Nanobody swaps against a bacterial GIY-YIG domain-containing protein

The target is a bacterial GIY-YIG domain-containing protein, with the sequence: MAAKSKPAGKKDKSAPWMLYLLRCTDLSLYTGITNNLARRFQMHQNGKASRYTRTRRPVELCYSEICGSRAQALVRECAVKAYSREKKEKLILAPQHRPASPATARTPSF

The starting nanobody, numbered sequentially rather than by an antibody scheme, is: DVQLQASGGGSVQAGGSLRLSCVASQNVSSFLYIGWYRQVPGSQRERVALIQGGRTDYAGSVEGRFTISRDNAKNSIYLQMNNLKPEDSAVYYCRAIYDGSYWGQGTQVTVSS

Folding the sequences together gives this model.
């Protein structure tokens, strides 16, 4: 019987939360967050994710950024939903951007 | 974290062909989005071609002349550019979406009249 105590700590990898943008068939942009982008994107294409995108399929995944925790993603979602269309389009074309970490005052190393 | 290395640019006469390559640091079959963009100085990047969910799409200005593809065995993304025109001159960038959005370094394409 080798049923010993399970490893504790951060070895249980939860996926980071991401903010993403979809371009819909009517060219509108949808903002969302998820911790499983592949699954959520497929749900949108299958009409199972939101009423907004269901009627505007096919959708294009045109942007994603890693936010970290769910709380960080919610804050980022709120900010991005408030962007103008022009600002969202600039975000889509920008290099990947993440909130700065104060841990070492260096660029992200992950 | 995804690294992308674009290559294959160069100079060519109008009507000629080039093939751009983009080698990825991880399996390209896992990408949710694969695209090629181009940029002329003073303008924003514009999408030229994409693959997403088994579908392809092209900018109208290149449709019928450019072909995007991937080779999972070589971890590579390609843009075959035929019947090149001076208006196609630009820096070309590959792009992928996996858990974030990632860009390759640009490769210059110059088409002479």
């Amino acid at each position: 019987m080798a049923a010993k105590s399970k490893p504790a700590g951060k070895k249980d990898k939860s996926a980071p939360w991401m903010l993403y943008l979809l371009r819909c068939t009517d060219l509108s942009l949808y903002t969302g967050i998820t911790n499983n982008l592949a699954r959520r994107f497929q749900m949108h294409q299958n009409g199972k994710a939101s009423r907004y995108t269901r009627t505007r399929r096919p959708v294009e995944l045109c942007y994603s950024e890693i936010c970290g925790s769910r709380a960080q993603a919610l804050v980022r979602e709120c900010a991005v939903k408030a962007y103008s269309r022009e600002k969202k389009e600039k975000l889509i074309l920008a290099p990947q951007h993440r909130p700065a970490s104060p841990a070492t005052a260096r660029t992200p190393s992950f | 974290d995804v690294q992308l290395q674009a290559s294959g640019g160069g100079s060519v006469q109008a009507g000629g062909s080039l093939r751009l390559s983009c080698v990825a640091s991880q399996n390209v079959s896992s990408f949710l989005y694969i695209g090629w963009y181009r940029q002329v100085p003073g303008s924003q990047r514009e999408r030229v071609a994409l693959i997403q969910g088994g579908r392809t799409d092209y900018a109208g200005s290149v449709e019928g002349r450019f072909t995007i593809s991937r080779d999972n065995a070589k971890n590579s993304i390609y843009l075959q550019m035929n019947n090149l025109k001076p208006e196609d001159s630009a820096v070309y960038y590959c792009r992928a979406i996996y858990d974030g959005s990632y860009w390759g370094q640009g490769t210059q394409v110059t088409v002479s009249s």

All structures and effects on binding here are computed predictions, with nothing measured.

The first design swaps I97E in the binder's CDR3 and is a far poorer predicted binder than the start. I97 lies against target L61, C62 and Y63, whereas with glutamate the complex cannot be modelled reliably. A charge probably sits badly on this largely nonpolar stretch of strand.

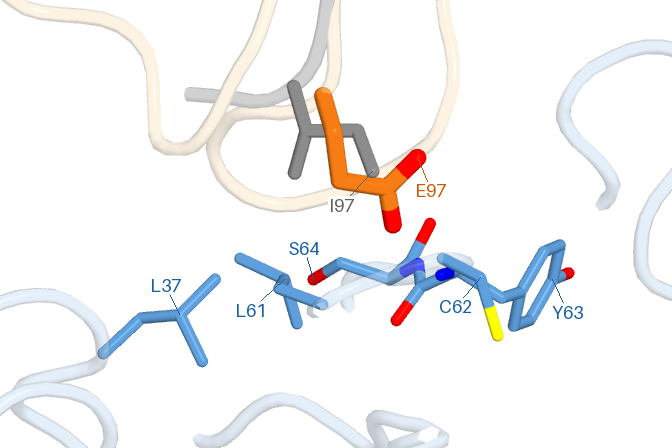
I97E is overlaid on the earlier pose near target L61, C62 and Y63, with the old side chain gray, the new one orange and target residues blue. In every panel, a dashed line is a polar contact in that particular model; the text counts only contacts that most of the models share.

Y98D, next along CDR3, ranks far worse than the start. The tyrosine only grazes target L37, yet the aspartate design has no dependable docked position. So faint a contact does not explain the result, though the ring may help shape the loop.

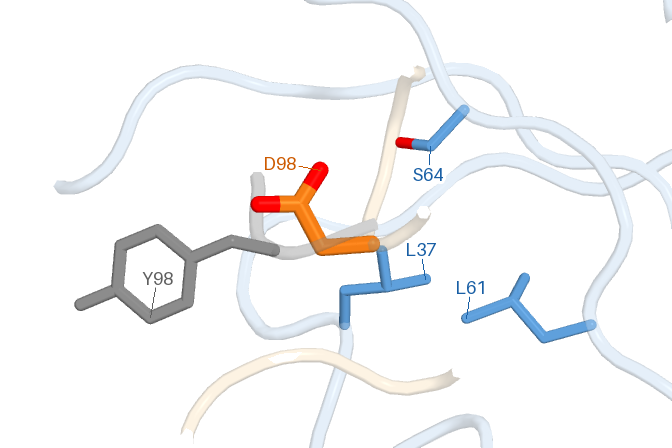
Y98D is overlaid on the earlier pose beside target L37, L61 and S64.

In CDR1, L32Y is predicted to be deleterious. Leucine nestles among target L37, A38 and L61, and tyrosine keeps L37 and A38 but lets go of L61. Binder Y33 gains a hydrogen bond to target E60, but I97 leaves target Y63, and both D99 and S101 lose a hydrogen bond to target S64. The ring seems to shift the binder enough to loosen CDR3.

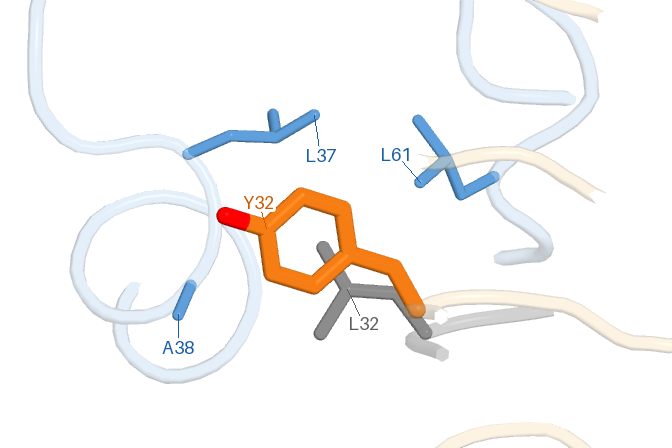
L32Y is shown with target L37, A38 and L61.

L32W, at the same position, ranks far worse than the start. Leucine's fit against target L37, A38 and L61 gives way to an uncertain placement of the whole binder, suggesting that the patch has no room for an indole.

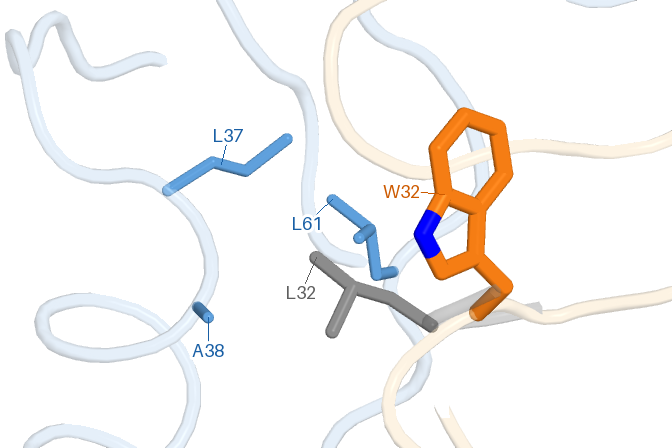
L32W is overlaid on the earlier pose against target L37, A38 and L61.

The CDR1 swap Y33N gives a far better predicted binder. Tyrosine merely brushes target E60 and L61, while asparagine hydrogen bonds to the L61 backbone. Binder Q52, in CDR2, also trades its packing against L61 for a hydrogen bond to the backbone of target V59. A short amide appears well matched to the exposed backbone of this strand. This design becomes the running best, and N33 is carried forward.

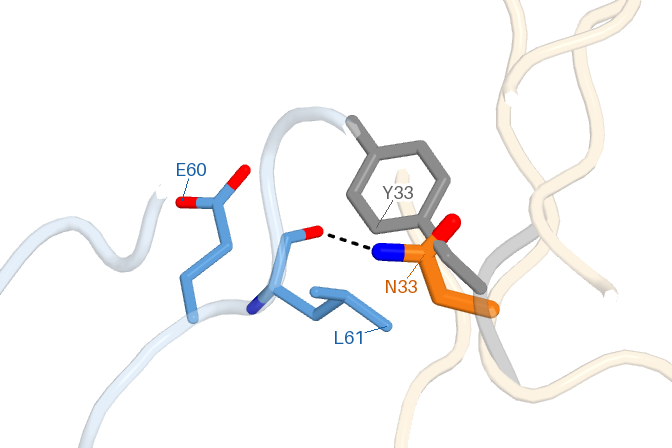
Y33N is shown beside target E60 and L61.

Back in CDR3, S101D ranks far worse than the running best. Serine hydrogen bonds to the backbone of target S64 through both its main chain and its hydroxyl, but aspartate only skims target C62, Y63 and S64. Binder D99 loses its hold on target S64 and I66, and framework W103 loses its bond to target A94. A carboxylate cannot donate a hydrogen bond as a hydroxyl can, which may start this unravelling.

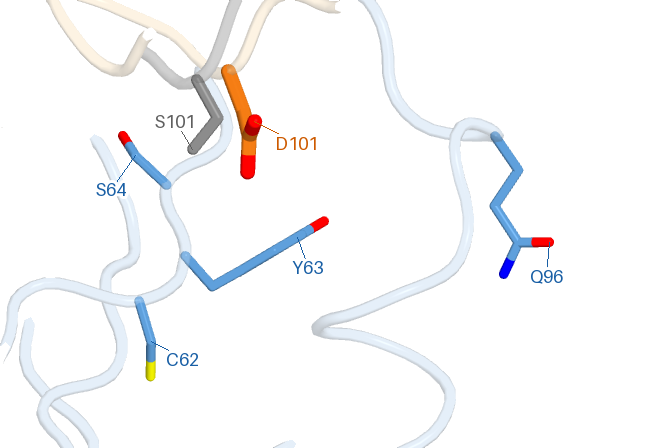
S101D is shown near target C62, Y63, S64 and Q96.

R95P, at the base of CDR3, is predicted to be strongly deleterious. Arginine hydrogen bonds to the backbone of target C62 and I92, bridging a strand and a helix, and with proline no trustworthy complex emerges. Proline cannot make that bridge and may also distort the binder's own backbone.

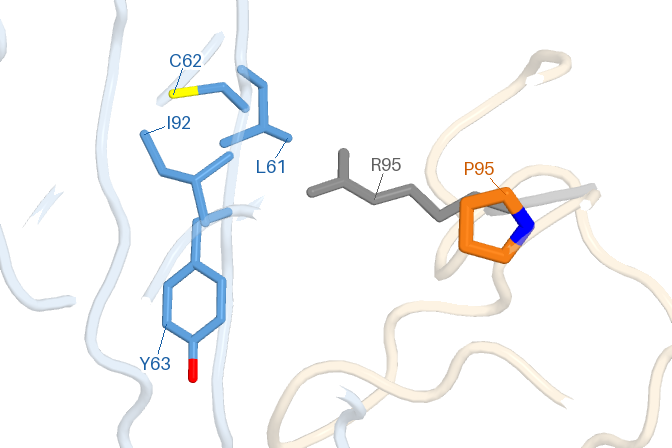
R95P is overlaid on the earlier pose near target C62, Y63 and I92.

With S101Y, the design is a far poorer predicted binder than the running best. Tyrosine keeps the main-chain pairing with target S64, leans on target Y63 and H97, and adds hydrogen bonds to target A94 and H97. However, the side-chain bond to S64 is gone, and binder W103 leaves target L93 while gaining a bond to the P95 backbone. The new contacts apparently cannot make up for a short hydroxyl held close to the strand.

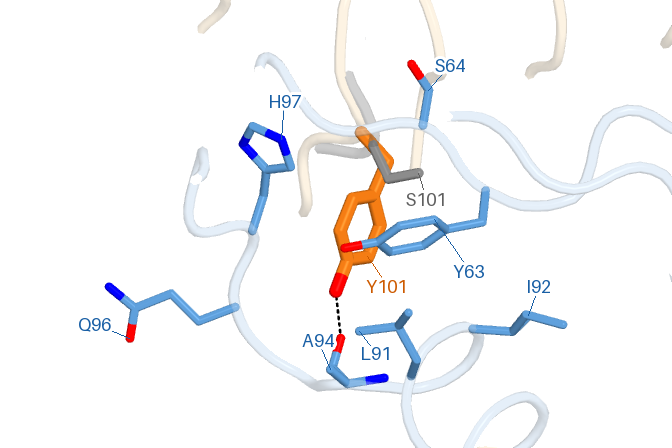
S101Y is shown among target Y63, S64, A94 and H97.

Y102K, at the end of CDR3, ranks worse than the running best. Neither side chain does much directly, with tyrosine just reaching target I66 and lysine just reaching target Q96. Binder D99 loses its contacts with target S64 and I66, while the backbones of G100 and S101 form new bonds to S64. The cost may therefore come from a rearranged loop.

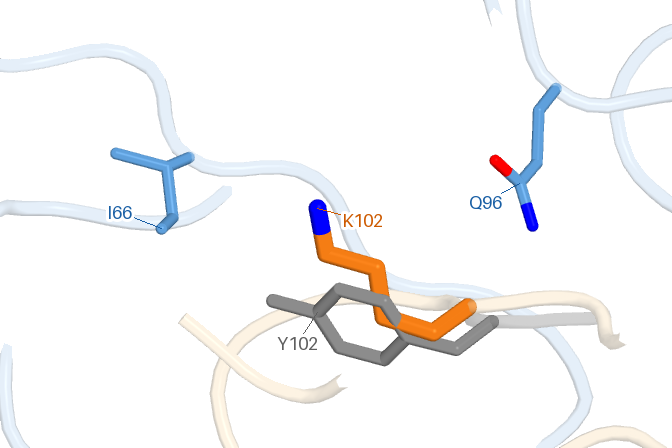
Y102K is shown with target I66 and Q96.

The CDR3 swap G100L is predicted to be deleterious. Glycine makes only glancing contact with target S64 and E65, whereas leucine rests against target E65, I66 and R98. In exchange, binder D99 comes away from I66 and S101 loses its main-chain pairing with S64. Glycine's flexibility probably lets the loop turn in a way that matters more than the added packing.

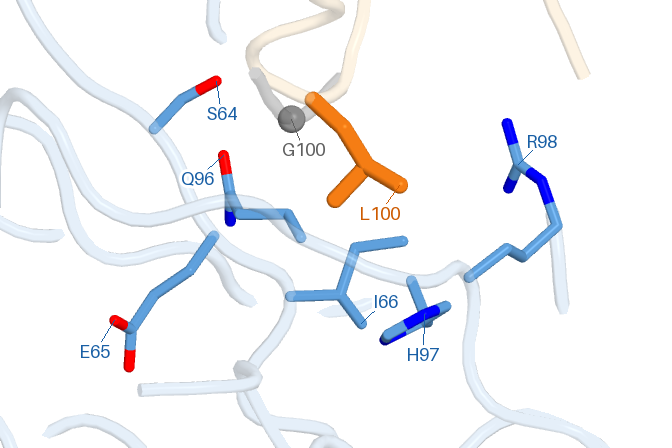
G100L is shown near target S64, E65, I66 and R98.

N33R ranks far worse than the running best. Arginine keeps asparagine's bond to the backbone of target L61, forms a salt bridge with target E60 and lies along E60 and C62. But binder L50 loses E60, Q52 loses its bond to target V59, and the bond to target S64 passes from D99 to G100. Like the original tyrosine, arginine may be too large to let CDR2 settle, even with a favorable charge.

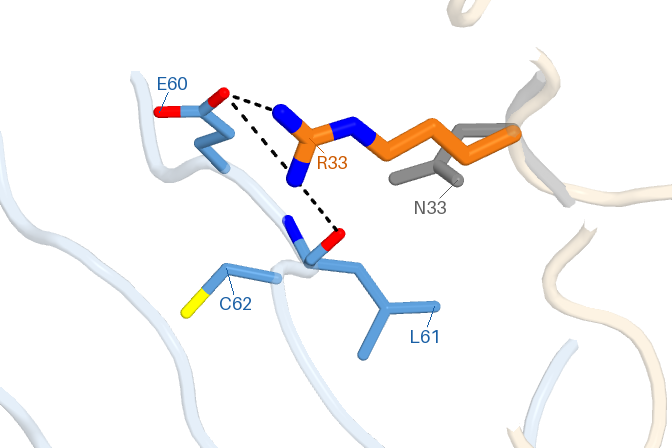
N33R is shown against target E60, L61 and C62.

Swapping D99S in CDR3 yields a poorer predicted binder. The main-chain hydrogen bond to target S64 survives, but serine no longer meets target I66 as aspartate does. That lost contact is a plausible cause, although the acid might also steady the loop.

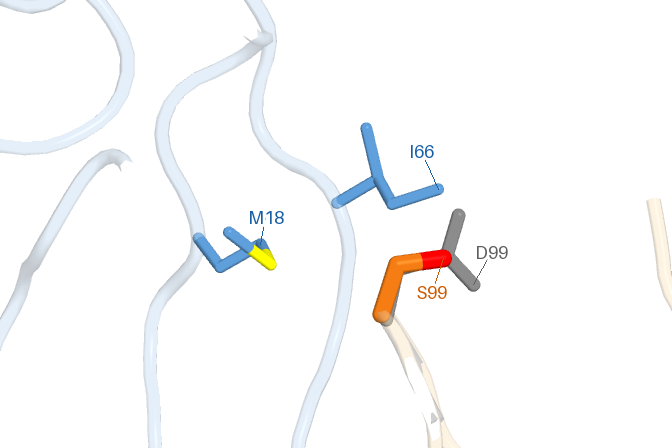
D99S is shown near target M18 and I66.

L32F is predicted to be strongly deleterious relative to the running best. Phenylalanine contacts target L37, A38 and L61 just as leucine does, and binder R55 newly reaches target P58. In CDR3, though, I97 leaves target Y63, and D99 and S101 lose main-chain bonds to target S64. This resembles L32Y and suggests that an aromatic ring here pushes CDR3 off the strand.

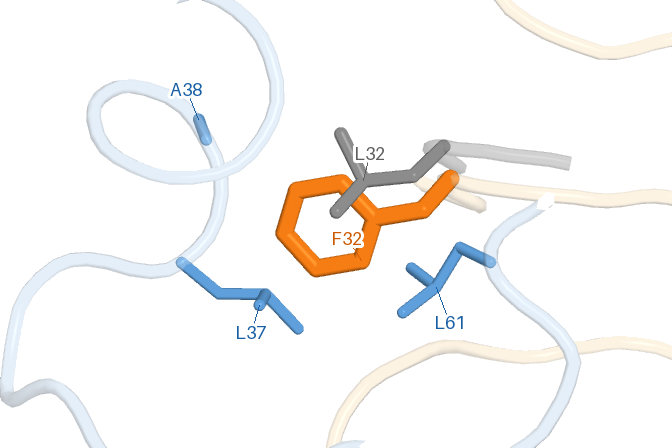
L32F is shown with target L37, A38 and L61.

R95L ranks far worse than the running best. Leucine has no way to replace arginine's hydrogen bonds to target C62 and I92, and the model finds no convincing binding arrangement. Because leucine lacks proline's backbone constraint, the arginine side chain itself looks important.

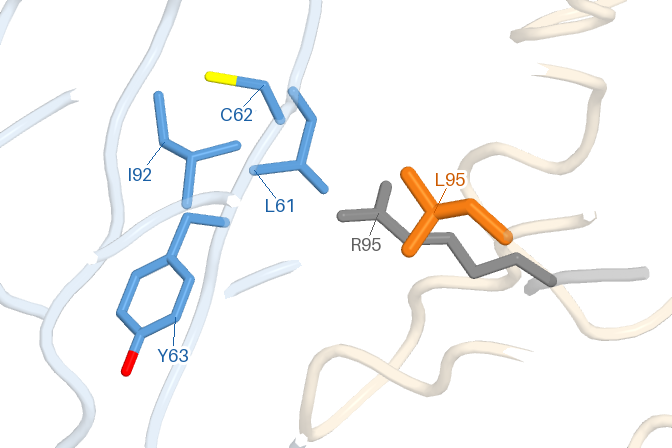
R95L is overlaid on the earlier pose near target C62, Y63 and I92.

The S101G design is a far poorer predicted binder. Glycine retains the main-chain pairing with target S64 but has no hydroxyl to reinforce it. Binder D99 also loses its bond to S64, though W103 gains contact with target Q96. Smallness alone seems insufficient here, and the added flexibility may hurt too.

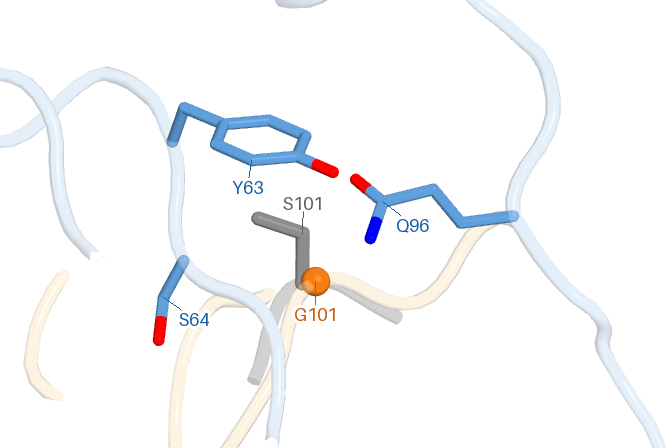
S101G is shown beside target Y63, S64 and Q96.

S101T is predicted to be beneficial. Threonine preserves serine's main-chain and hydroxyl bonds to target S64 and adds packing against target Y63, presumably through its methyl group. Binder W103 also picks up target Q96. Of the replacements tried here, only threonine keeps a hydroxyl close to the backbone, and its branched shape suits strand pairing. It becomes the running best.

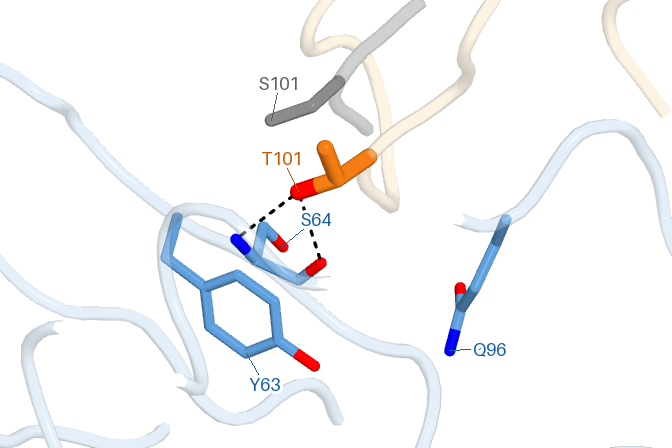
S101T is shown beside target Y63, S64 and Q96.

The best design overall carries Y33N and S101T, ranks far better than the start and has a confidently modelled interface. Its sequence is: DVQLQASGGGSVQAGGSLRLSCVASQNVSSFLNIGWYRQVPGSQRERVALIQGGRTDYAGSVEGRFTISRDNAKNSIYLQMNNLKPEDSAVYYCRAIYDGTYWGQGTQVTVSS

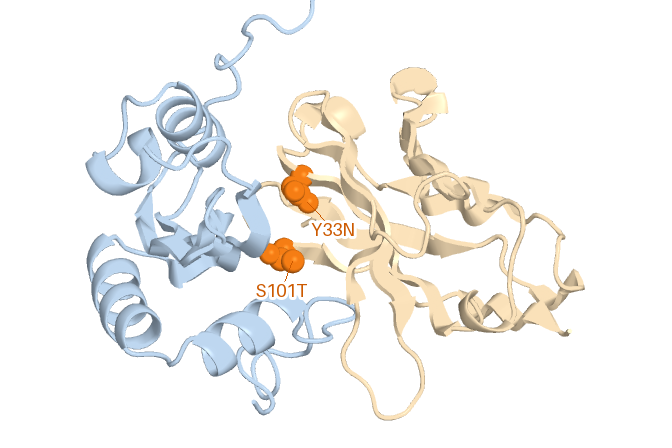
The whole final complex is shown with the target pale blue, the binder pale orange and the side chains that differ from the start as orange spheres.

For this target, the predictions favor a binder that follows the segment from V59 to I66 and hydrogen bonds to its backbone. On the binder, that means a short amide at 33 for target L61, arginine at 95 to bridge target C62 and I92, and a small hydroxyl residue at 101, preferably threonine, for target Y63 and S64. Aliphatic side chains suit the nonpolar spots, with binder L32 against target L37, A38 and L61, and binder I97 along target L61 to Y63. Binder Y98, D99, G100 and Y102 each fare better than the one alternative tried, possibly by preserving the shape of CDR3.

Other modelled contacts are not tested by any swap. Binder R47 forms a salt bridge with target E60, L50 and Q52 also gather around E60, and framework Y37, Q44, R45 and W103 cover target L93 to Q96.

The predictions disfavor aromatic rings at binder position 32, bulky residues at 33, acids at 97, 98 or 101, and loss of the arginine at 95 or the short hydroxyl at 101. Extra contacts do not pay in these designs when they cost the existing hydrogen bonds to the target's backbone.